Side-chain swaps in a nanobody against a Synechococcus nucleotidyltransferase domain-containing protein

The target, a nucleotidyltransferase domain-containing protein from Synechococcus: MSQDIAYKKSNKITPWAVTEAKIAQVLERLLLDGSSAKIIIFGSAVRGELQFANDLDLMVIEKNISNRYQEIIRLRKLLSDVLIPIDLVVTTEESFSERSLIPGTIEYQAALQGRVLYEAS

The starting nanobody, numbered sequentially along its chain: EVQLVESGGGLVQAGGSLRLSCVASGINAKLDVMAWYRQPPGNERDWVATIAIEPPLYADSVKGRFTVSRDNAKNTLYLQMNSLEPEDTATYYCWDPVKRIWGQGTLVTVSS

Modelled complex:
Amino acid sequence: MSQDIAYKKSNKITPWAVTEAKIAQVLERLLLDGSSAKIIIFGSAVRGELQFANDLDLMVIEKNISNRYQEIIRLRKLLSDVLIPIDLVVTTEESFSERSLIPGTIEYQAALQGRVLYEAS
Amino acid sequence: EVQLVESGGGLVQAGGSLRLSCVASGINAKLDVMAWYRQPPGNERDWVATIAIEPPLYADSVKGRFTVSRDNAKNTLYLQMNSLEPEDTATYYCWDPVKRIWGQGTLVTVSS
Repeated sequence: MSQDIAYKKSNKITPWAVTEAKIAQVLERLLLDGSSAKIIIFGSAVRGELQFANDLDLMVIEKNISNRYQEIIRLRKLLSDVLIPIDLVVTTEESFSERSLIPGTIEYQAALQGRVLYEAS
Repeated sequence: EVQLVESGGGLVQAGGSLRLSCVASGINAKLDVMAWYRQPPGNERDWVATIAIEPPLYADSVKGRFTVSRDNAKNTLYLQMNSLEPEDTATYYCWDPVKRIWGQGTLVTVSS
């Protein structure tokens, strides 16, 4: 039997649950880093399923990227102490502007149902 | 060159309300992503809320009671705090993560 009453006022049952506090941590880390031109979250965390989300779908859009694989590794290290699993997508403004108009791409999904946390002016 | 100045703190009874302001001043004082933090006496600074495009993000402990908003024409960030409890007693700071600037803080004391 669950001890739901003793736990209900404290929080979620998993330490890696996606919470607004952890999303704010991710945002602040990326802003302190300074490489992001636009930051979008999408997937279950946006569709009102936050309490059941097992990961954060995160798109980081940068002005240009010399090596996409190395940039993914760099950003994963930057975010490594935020205690949630992050499905990270890294792309450029040019690629995002083109692919966000093509149904079936991850960029289209992010543009259609995502939440923009930051966009550089 | 940009400064953040909080105001609106004070002493309030439990169950009461306060509205905090954070005014950005100086060249390029335009607000973008802004956050509220609070530091209870003897404790570390805790995240309260973040406002970017919309909707805002809130700590679980304040969700439903606190509302962050901003007036871009006045370069002012607000925190409306309702249903205050003694545990909300803290110095409240605004934070601009893009410019990496903290305000000086405004003390909120909630008495029982």

Every structure and binding outcome here is a computed prediction, with no measurement behind it.

Problem. Would Val33Trp hurt the binder's grip on the target?

Solution. Yes, predicted binding weakens greatly. Val33, in CDR1, rests against target Leu31 and Tyr118, while the tryptophan candidate cannot be placed reliably. The large ring probably overfills that space. The starting design remains the parent, the best so far.

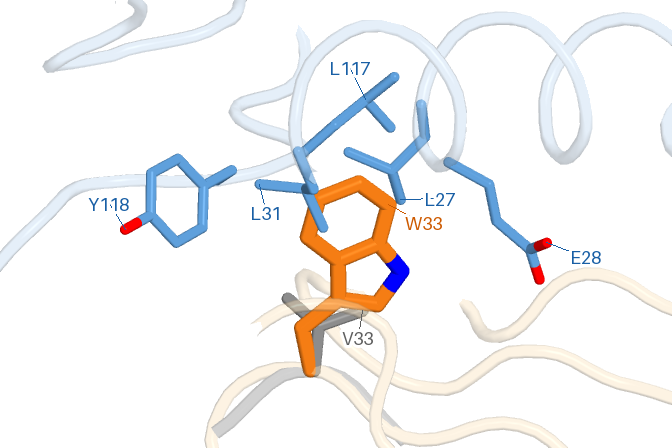
Val33Trp laid onto the parent's pose near target Leu31 and Tyr118, with the old side chain gray, the new one orange and target residues blue. These views use one predicted model apiece and draw its polar contacts as dashes; the text counts only contacts that most of the models share.

Problem. Does Ile53Arg/Pro56Ala tend to improve or spoil binding?

Solution. It is predicted to do neither. In CDR2, Arg53 keeps isoleucine's contact with target Val116 and adds a salt bridge to Glu119, while position 56 stays peripheral. Binder Tyr37 stops nestling against target Glu28. Gains and losses may cancel, and the parent stays.

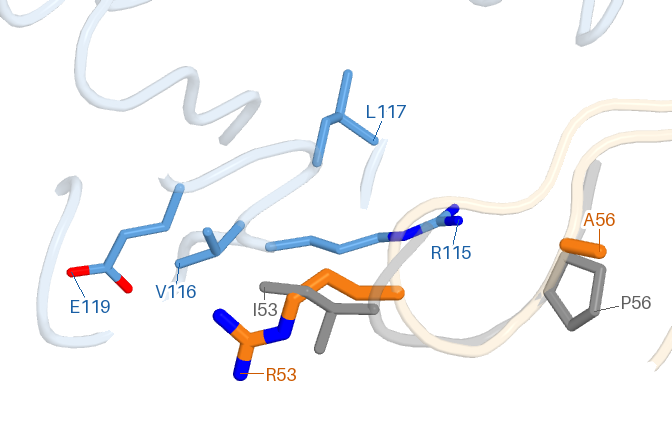
Ile53Arg/Pro56Ala beside target Arg115, Val116 and Glu119.

Problem. Does Leu57His/Val98Thr make a better or a worse binder?

Solution. A far worse one, by prediction. Leu57 in CDR2 lies against target Glu20, Ile23, Ala24 and Arg115, and Val98 in CDR3 touches target Leu31. Both swaps bring polarity to greasy contacts, and no dependable pose emerges. This candidate alone cannot divide the blame.

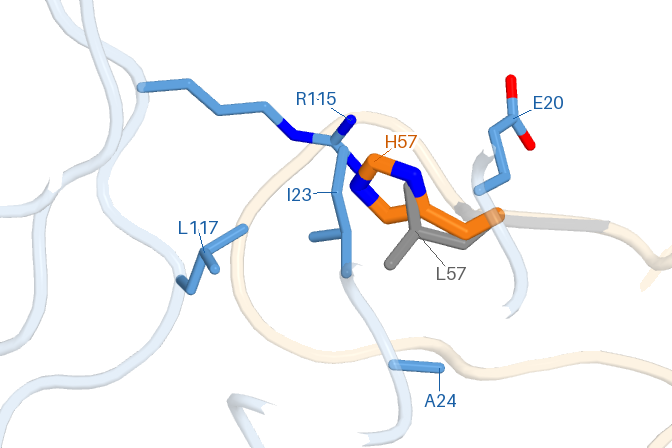
Leu57His laid onto the parent's pose near target Glu20, Ile23 and Ala24.

Problem. If we make Leu57Asn/Tyr58Leu, do we lose affinity?

Solution. Yes, predicted affinity falls sharply, and the binder's placement becomes uncertain. Tyr58 hydrogen-bonds to target Glu20 through its backbone, which leucine could also do. That casts suspicion on polar Asn57 beside target Ile23 and Ala24, though the pair cannot prove it.

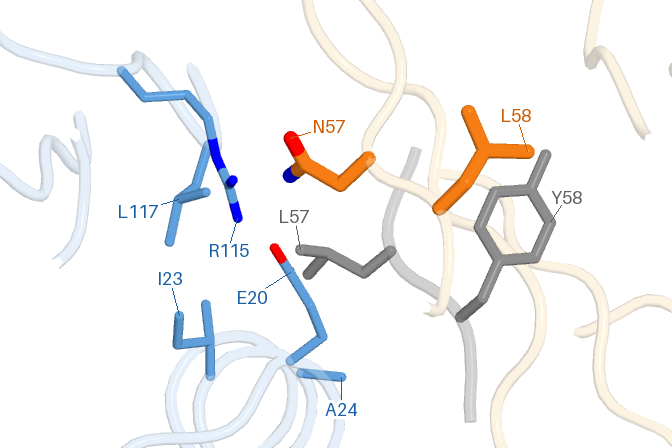
Leu57Asn/Tyr58Leu near target Glu20, Ile23 and Ala24.

Problem. What does Leu57His alone do to affinity?

Solution. It greatly reduces predicted affinity, again leaving no trustworthy pose. This swap is therefore damaging enough without Val98Thr. A flat, polar ring probably substitutes poorly for leucine against the target helix bearing Ile23 and Ala24.

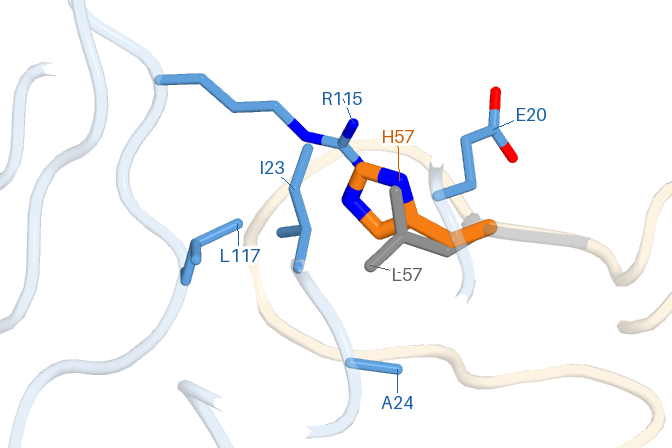
Leu57His laid onto the parent's pose beside target Ile23, Ala24 and Arg115.

Problem. Would Pro56Met hurt the binder's grip?

Solution. No, the predicted grip improves greatly. Methionine itself only grazes target Glu20, but its neighbors change. Binder Ile53 gains a backbone-to-backbone hydrogen bond with target Leu117, Glu54 bonds to the backbone of target Val116, and Pro55 settles against Leu117. Pro55's bond to target Arg115 and Tyr37's close fit against target Glu28 are lost.

Replacing the rigid proline may let CDR2 align with the target strand. Yet alanine here, alongside Arg53, brought no gain, so removing proline may not be the whole explanation. This candidate becomes the parent.

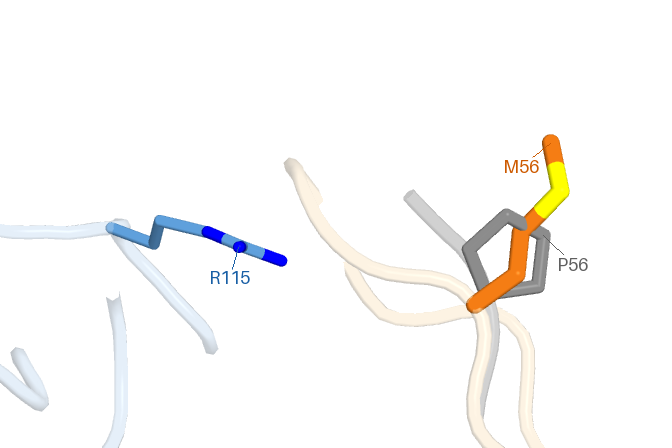
Pro56Met near target Arg115.

Problem. Does Asp32Ile tend to improve or spoil binding?

Solution. It is predicted to improve it. Asp32 in CDR1 had no stable partner, whereas isoleucine leans on target Tyr118. A hydrocarbon side chain suits that aromatic ring, which seemingly outweighs binder Trp95 losing a contact with target Glu28. We carry Ile32 forward.

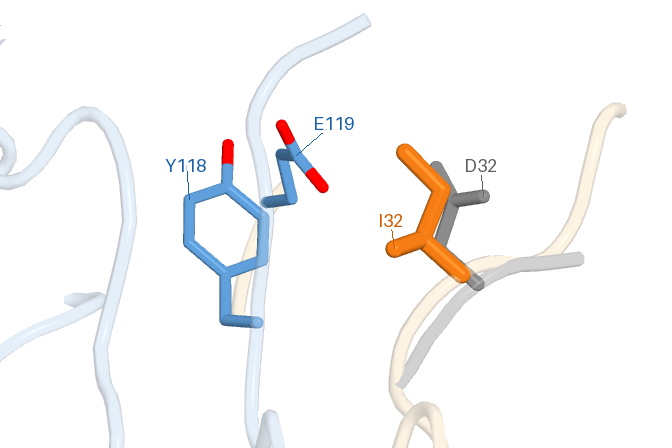
Asp32Ile beside target Tyr118 and Glu119.

Problem. Does Ile32Arg make a better or a worse binder?

Solution. Neither; predicted binding stays comparable. Arginine gives up the contact with target Tyr118 and finds no lasting replacement, and binder Ile53 loses touch with target Glu119. The contacts do not explain this tolerance. Perhaps shedding aspartate's negative charge near Glu119 was part of the earlier gain. The parent keeps Ile32.

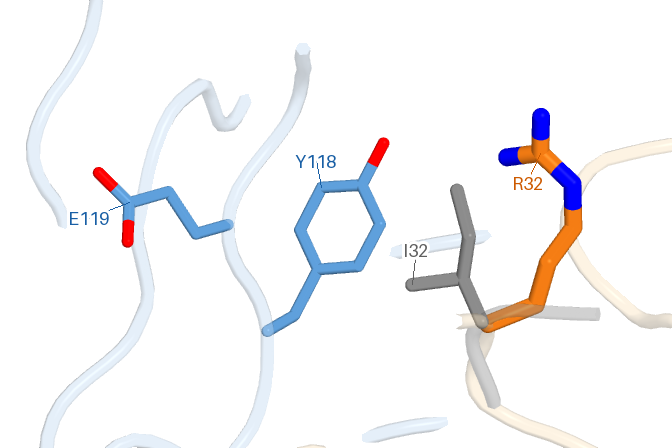
Ile32Arg beside target Tyr118 and Glu119.

Problem. If we make Ile53Pro, do we lose affinity?

Solution. Yes, predicted affinity falls. Ile53 lies along the target from Val116 to Glu119 and pairs with the Leu117 backbone. Proline retains only the contacts with Leu117 and Tyr118. It has no amide hydrogen to donate, which probably explains the missing backbone bond.

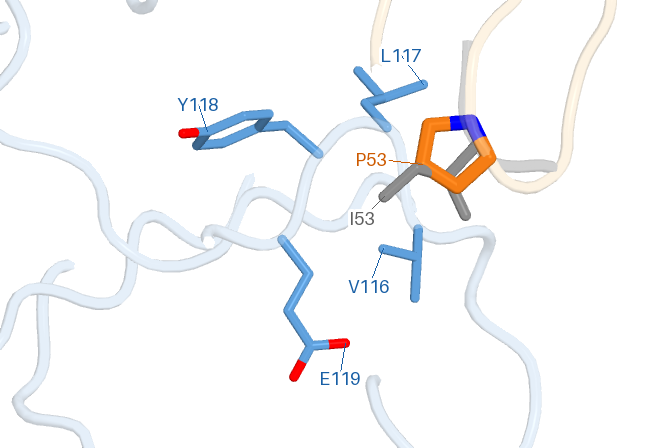
Ile53Pro along target Val116, Leu117, Tyr118 and Glu119.

Problem. What does Ala52Gly do to affinity?

Solution. It reduces it severely in the prediction, and no convincing complex forms. The methyl group of Ala52, in CDR2, sits against target Leu117. Glycine removes that group and may also loosen the backbone just before the paired stretch.

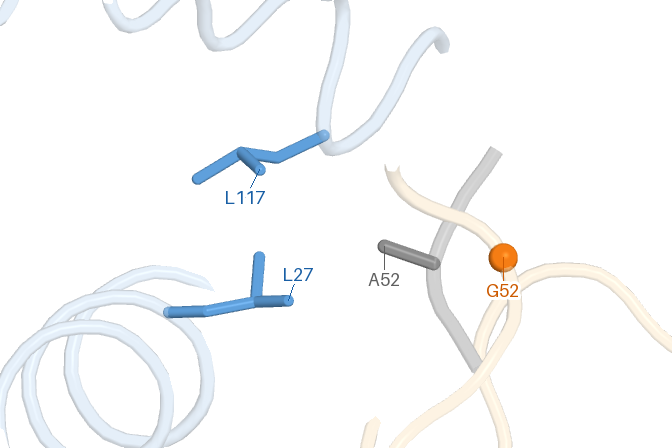
Ala52Gly laid onto the parent's pose near target Leu27 and Leu117.

Problem. Would Ala52Met hurt the binder's grip?

Solution. Yes, the modelled grip is far weaker, with no reliable placement. Methionine is nonpolar like alanine but much longer, so the space beside target Leu117 is probably too tight for it.

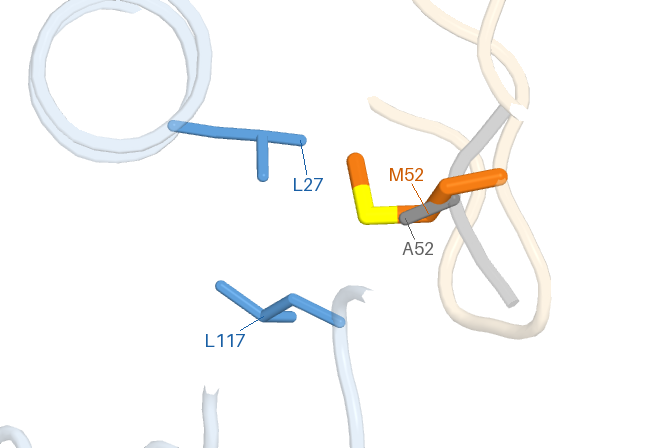
Ala52Met near target Leu27 and Leu117.

Problem. Does Leu57Asn by itself tend to improve or spoil binding?

Solution. It is predicted to spoil it badly. The parent's leucine covers target Glu20, Ile23 and Ala24, while the asparagine candidate finds no secure pose. Like histidine, asparagine would put polar atoms on a largely nonpolar patch, so hydrophobic character appears essential here.

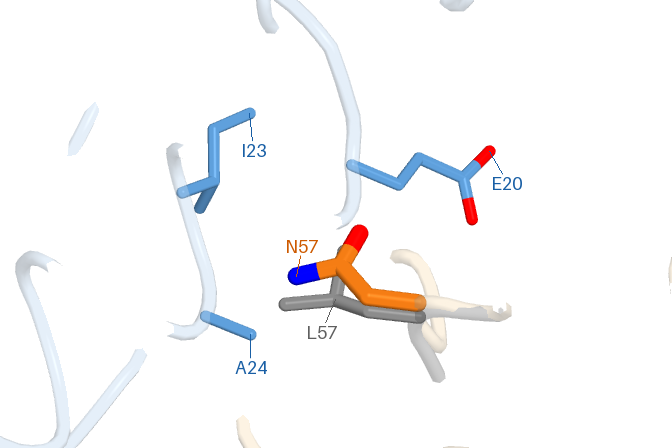
Leu57Asn laid onto the parent's pose beside target Glu20, Ile23 and Ala24.

Problem. Does Ala52Ile make a better or a worse binder?

Solution. A much worse one, as computed, and its position on the target is unresolved. Isoleucine branches close to the backbone, plausibly crowding target Leu117 where alanine fits neatly.

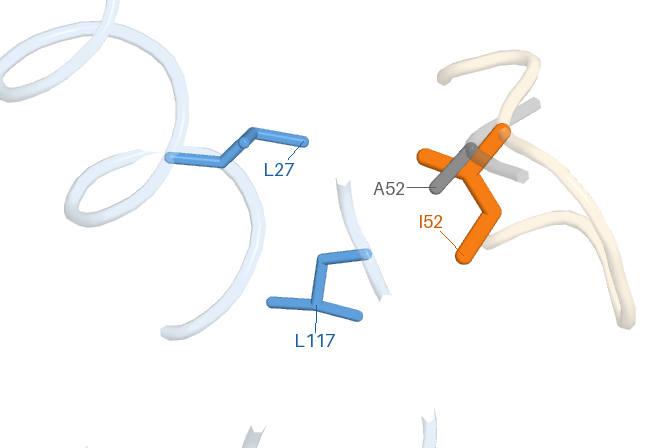
Ala52Ile near target Leu27 and Leu117.

Problem. If we make Ala52Ser, do we lose affinity?

Solution. Yes, predicted affinity drops steeply. Serine still touches target Leu117, and binder Val98 loses contact with target Tyr118, which seems too little to explain the drop. Burying a hydroxyl may be costly. Taken together, the swaps at 52 suggest a site that needs something both small and nonpolar.

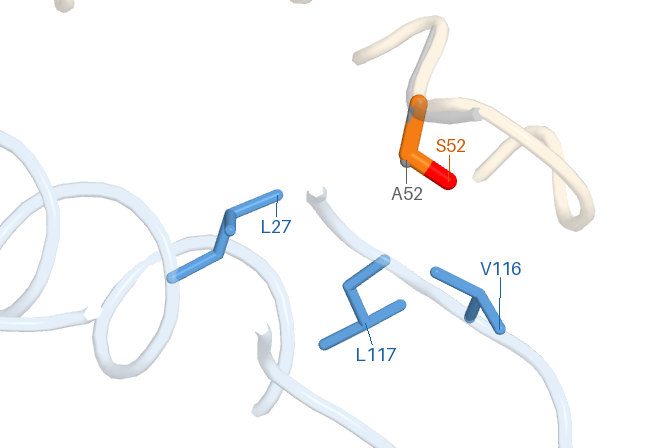
Ala52Ser near target Leu27, Val116 and Leu117.

Problem. What does Ile53Pro/Pro55Phe do to affinity?

Solution. It greatly reduces predicted affinity. Phe55 reaches beyond target Leu117 to Ile41 and Arg115, but Pro53 again lacks the backbone bond, and binder Trp95 loses its hydrogen bond to target Glu28. The setback exceeds that of Ile53Pro alone, so phenylalanine may add strain in this setting despite touching more of the target.

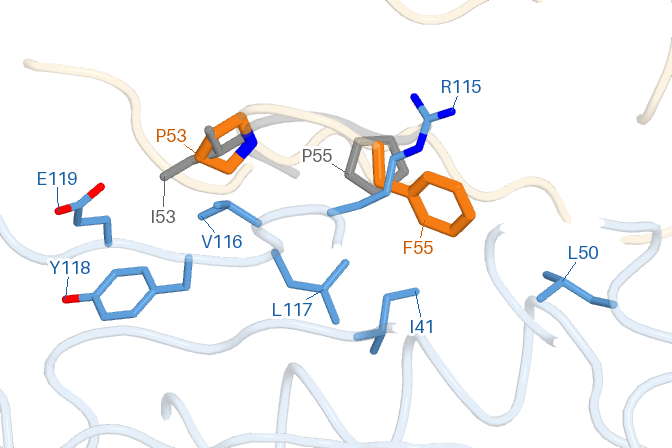
Ile53Pro/Pro55Phe near target Ile41 and the stretch from Arg115 to Glu119.

Problem. Would Tyr58Glu hurt the binder's grip?

Solution. Yes, predicted binding weakens. The backbone hydrogen bond to target Glu20 survives, so the contacts offer no explanation. Repulsion between the new carboxylate and Glu20 is one possibility.

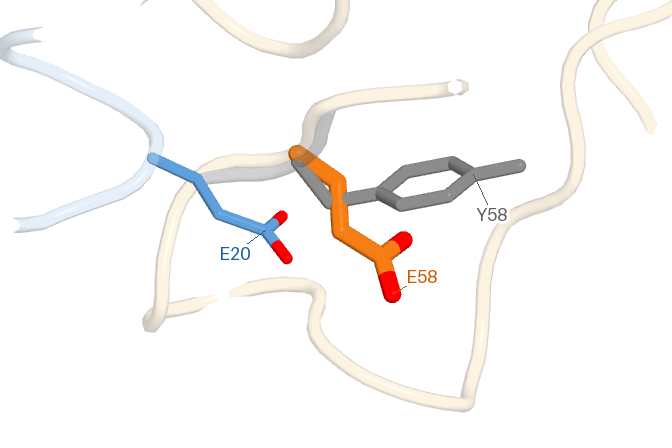
Tyr58Glu beside target Glu20.

Problem. Does Pro55Leu/Met56Ile tend to improve or spoil binding?

Solution. It is predicted to improve it. Leu55 meets target Leu117 as proline did, Ile56 still only brushes target Glu20, and binder Trp95 regains its snug contact with target Glu28. A more flexible backbone at 55, or isoleucine's liking for extended conformations, might help, but we cannot credit either swap separately. This candidate becomes the parent.

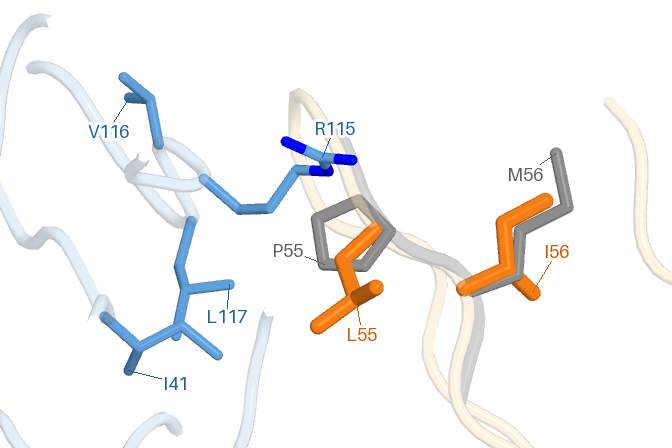
Pro55Leu/Met56Ile near target Ile41, Arg115, Val116 and Leu117.

Problem. Does Glu54Asp/Pro97Val make a better or a worse binder?

Solution. Neither; it stays comparable in the prediction. Asp54 preserves glutamate's contacts with target Arg115 and Val116, hydrogen bonds included. In CDR3, Val97 keeps target Leu31 and adds Glu28, while binder Val33 reaches target Leu27. In exchange, Trp95 and Val98 lose contacts with target Glu28 and Leu31 respectively, and Arg100 loses its bond to the backbone of target Leu32. The trade looks even, and the parent stays.

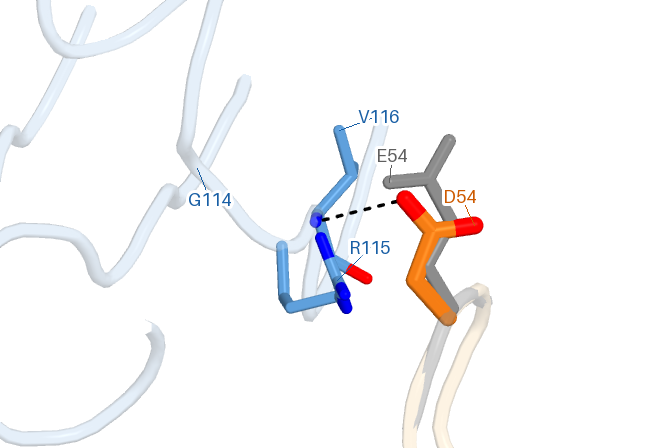
Glu54Asp beside target Gly114, Arg115 and Val116.

Problem. If we make Glu54Ala/Arg100Asn, do we lose affinity?

Solution. Yes, predicted affinity falls sharply, and the binder adopts a different pose. Glu54 had bonded to the backbone of target Val116, and Arg100 in CDR3 to that of target Leu32. Now Ala54's backbone bonds to target Glu28, and Asn100 lies against target Arg115. Losing both anchors probably unseats the binder, though their separate shares are unknown.

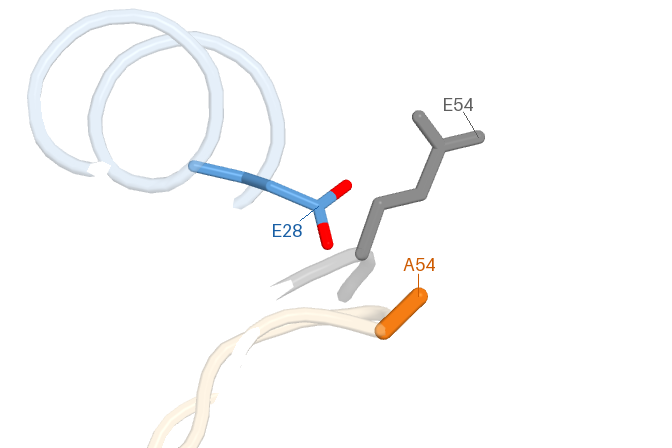
Glu54Ala near target Glu28, with the parent laid onto the new pose.

The best design overall is the Pro55Leu/Met56Ile candidate, which differs from the start by Asp32Ile/Pro55Leu/Pro56Ile. It is predicted to bind far better than the starting nanobody, with a confidently modelled interface.

Its sequence: EVQLVESGGGLVQAGGSLRLSCVASGINAKLIVMAWYRQPPGNERDWVATIAIELILYADSVKGRFTVSRDNAKNTLYLQMNSLEPEDTATYYCWDPVKRIWGQGTLVTVSS

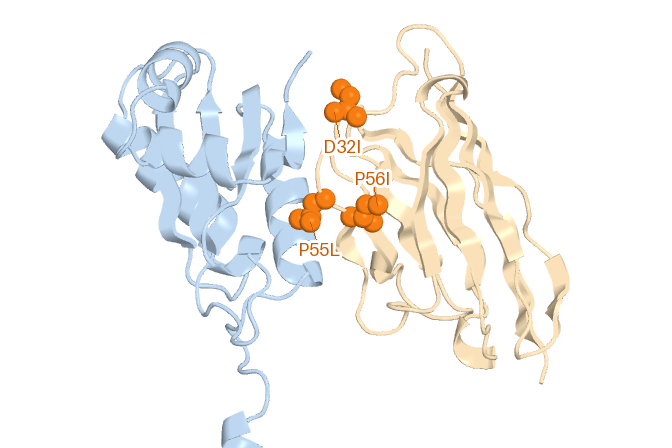
The whole final complex, with the target pale blue, the binder pale orange and the side chains that differ from the start as orange spheres.

So what does this target want? Along its strand from Arg115 to Glu119, the predictions favor a CDR2 that pairs backbone to backbone through binder positions 53 and 54. They favor alanine at 52, isoleucine at 53, an acidic residue at 54, and leucine with isoleucine at 55 and 56. Beside target Tyr118, isoleucine or arginine at binder position 32 does better than aspartate.

On the target helix, they favor hydrophobic Leu57 over Ile23 and Ala24, and compact Val33 against Leu31. Binder Trp47, Lys63, Tyr37 and Trp95 also hold this helix, with Lys63 forming a salt bridge to target Glu20 and the latter two hydrogen-bonding to Glu28, although none was varied. Binder Pro97, Val98 and Arg100 cover target Leu31 and Leu32.

The predictions argue against tryptophan at binder position 33, anything smaller, larger or more polar than alanine at 52, proline at 53 or 56, polar residues at 57, glutamate at 58, and giving up Glu54 and Arg100 together.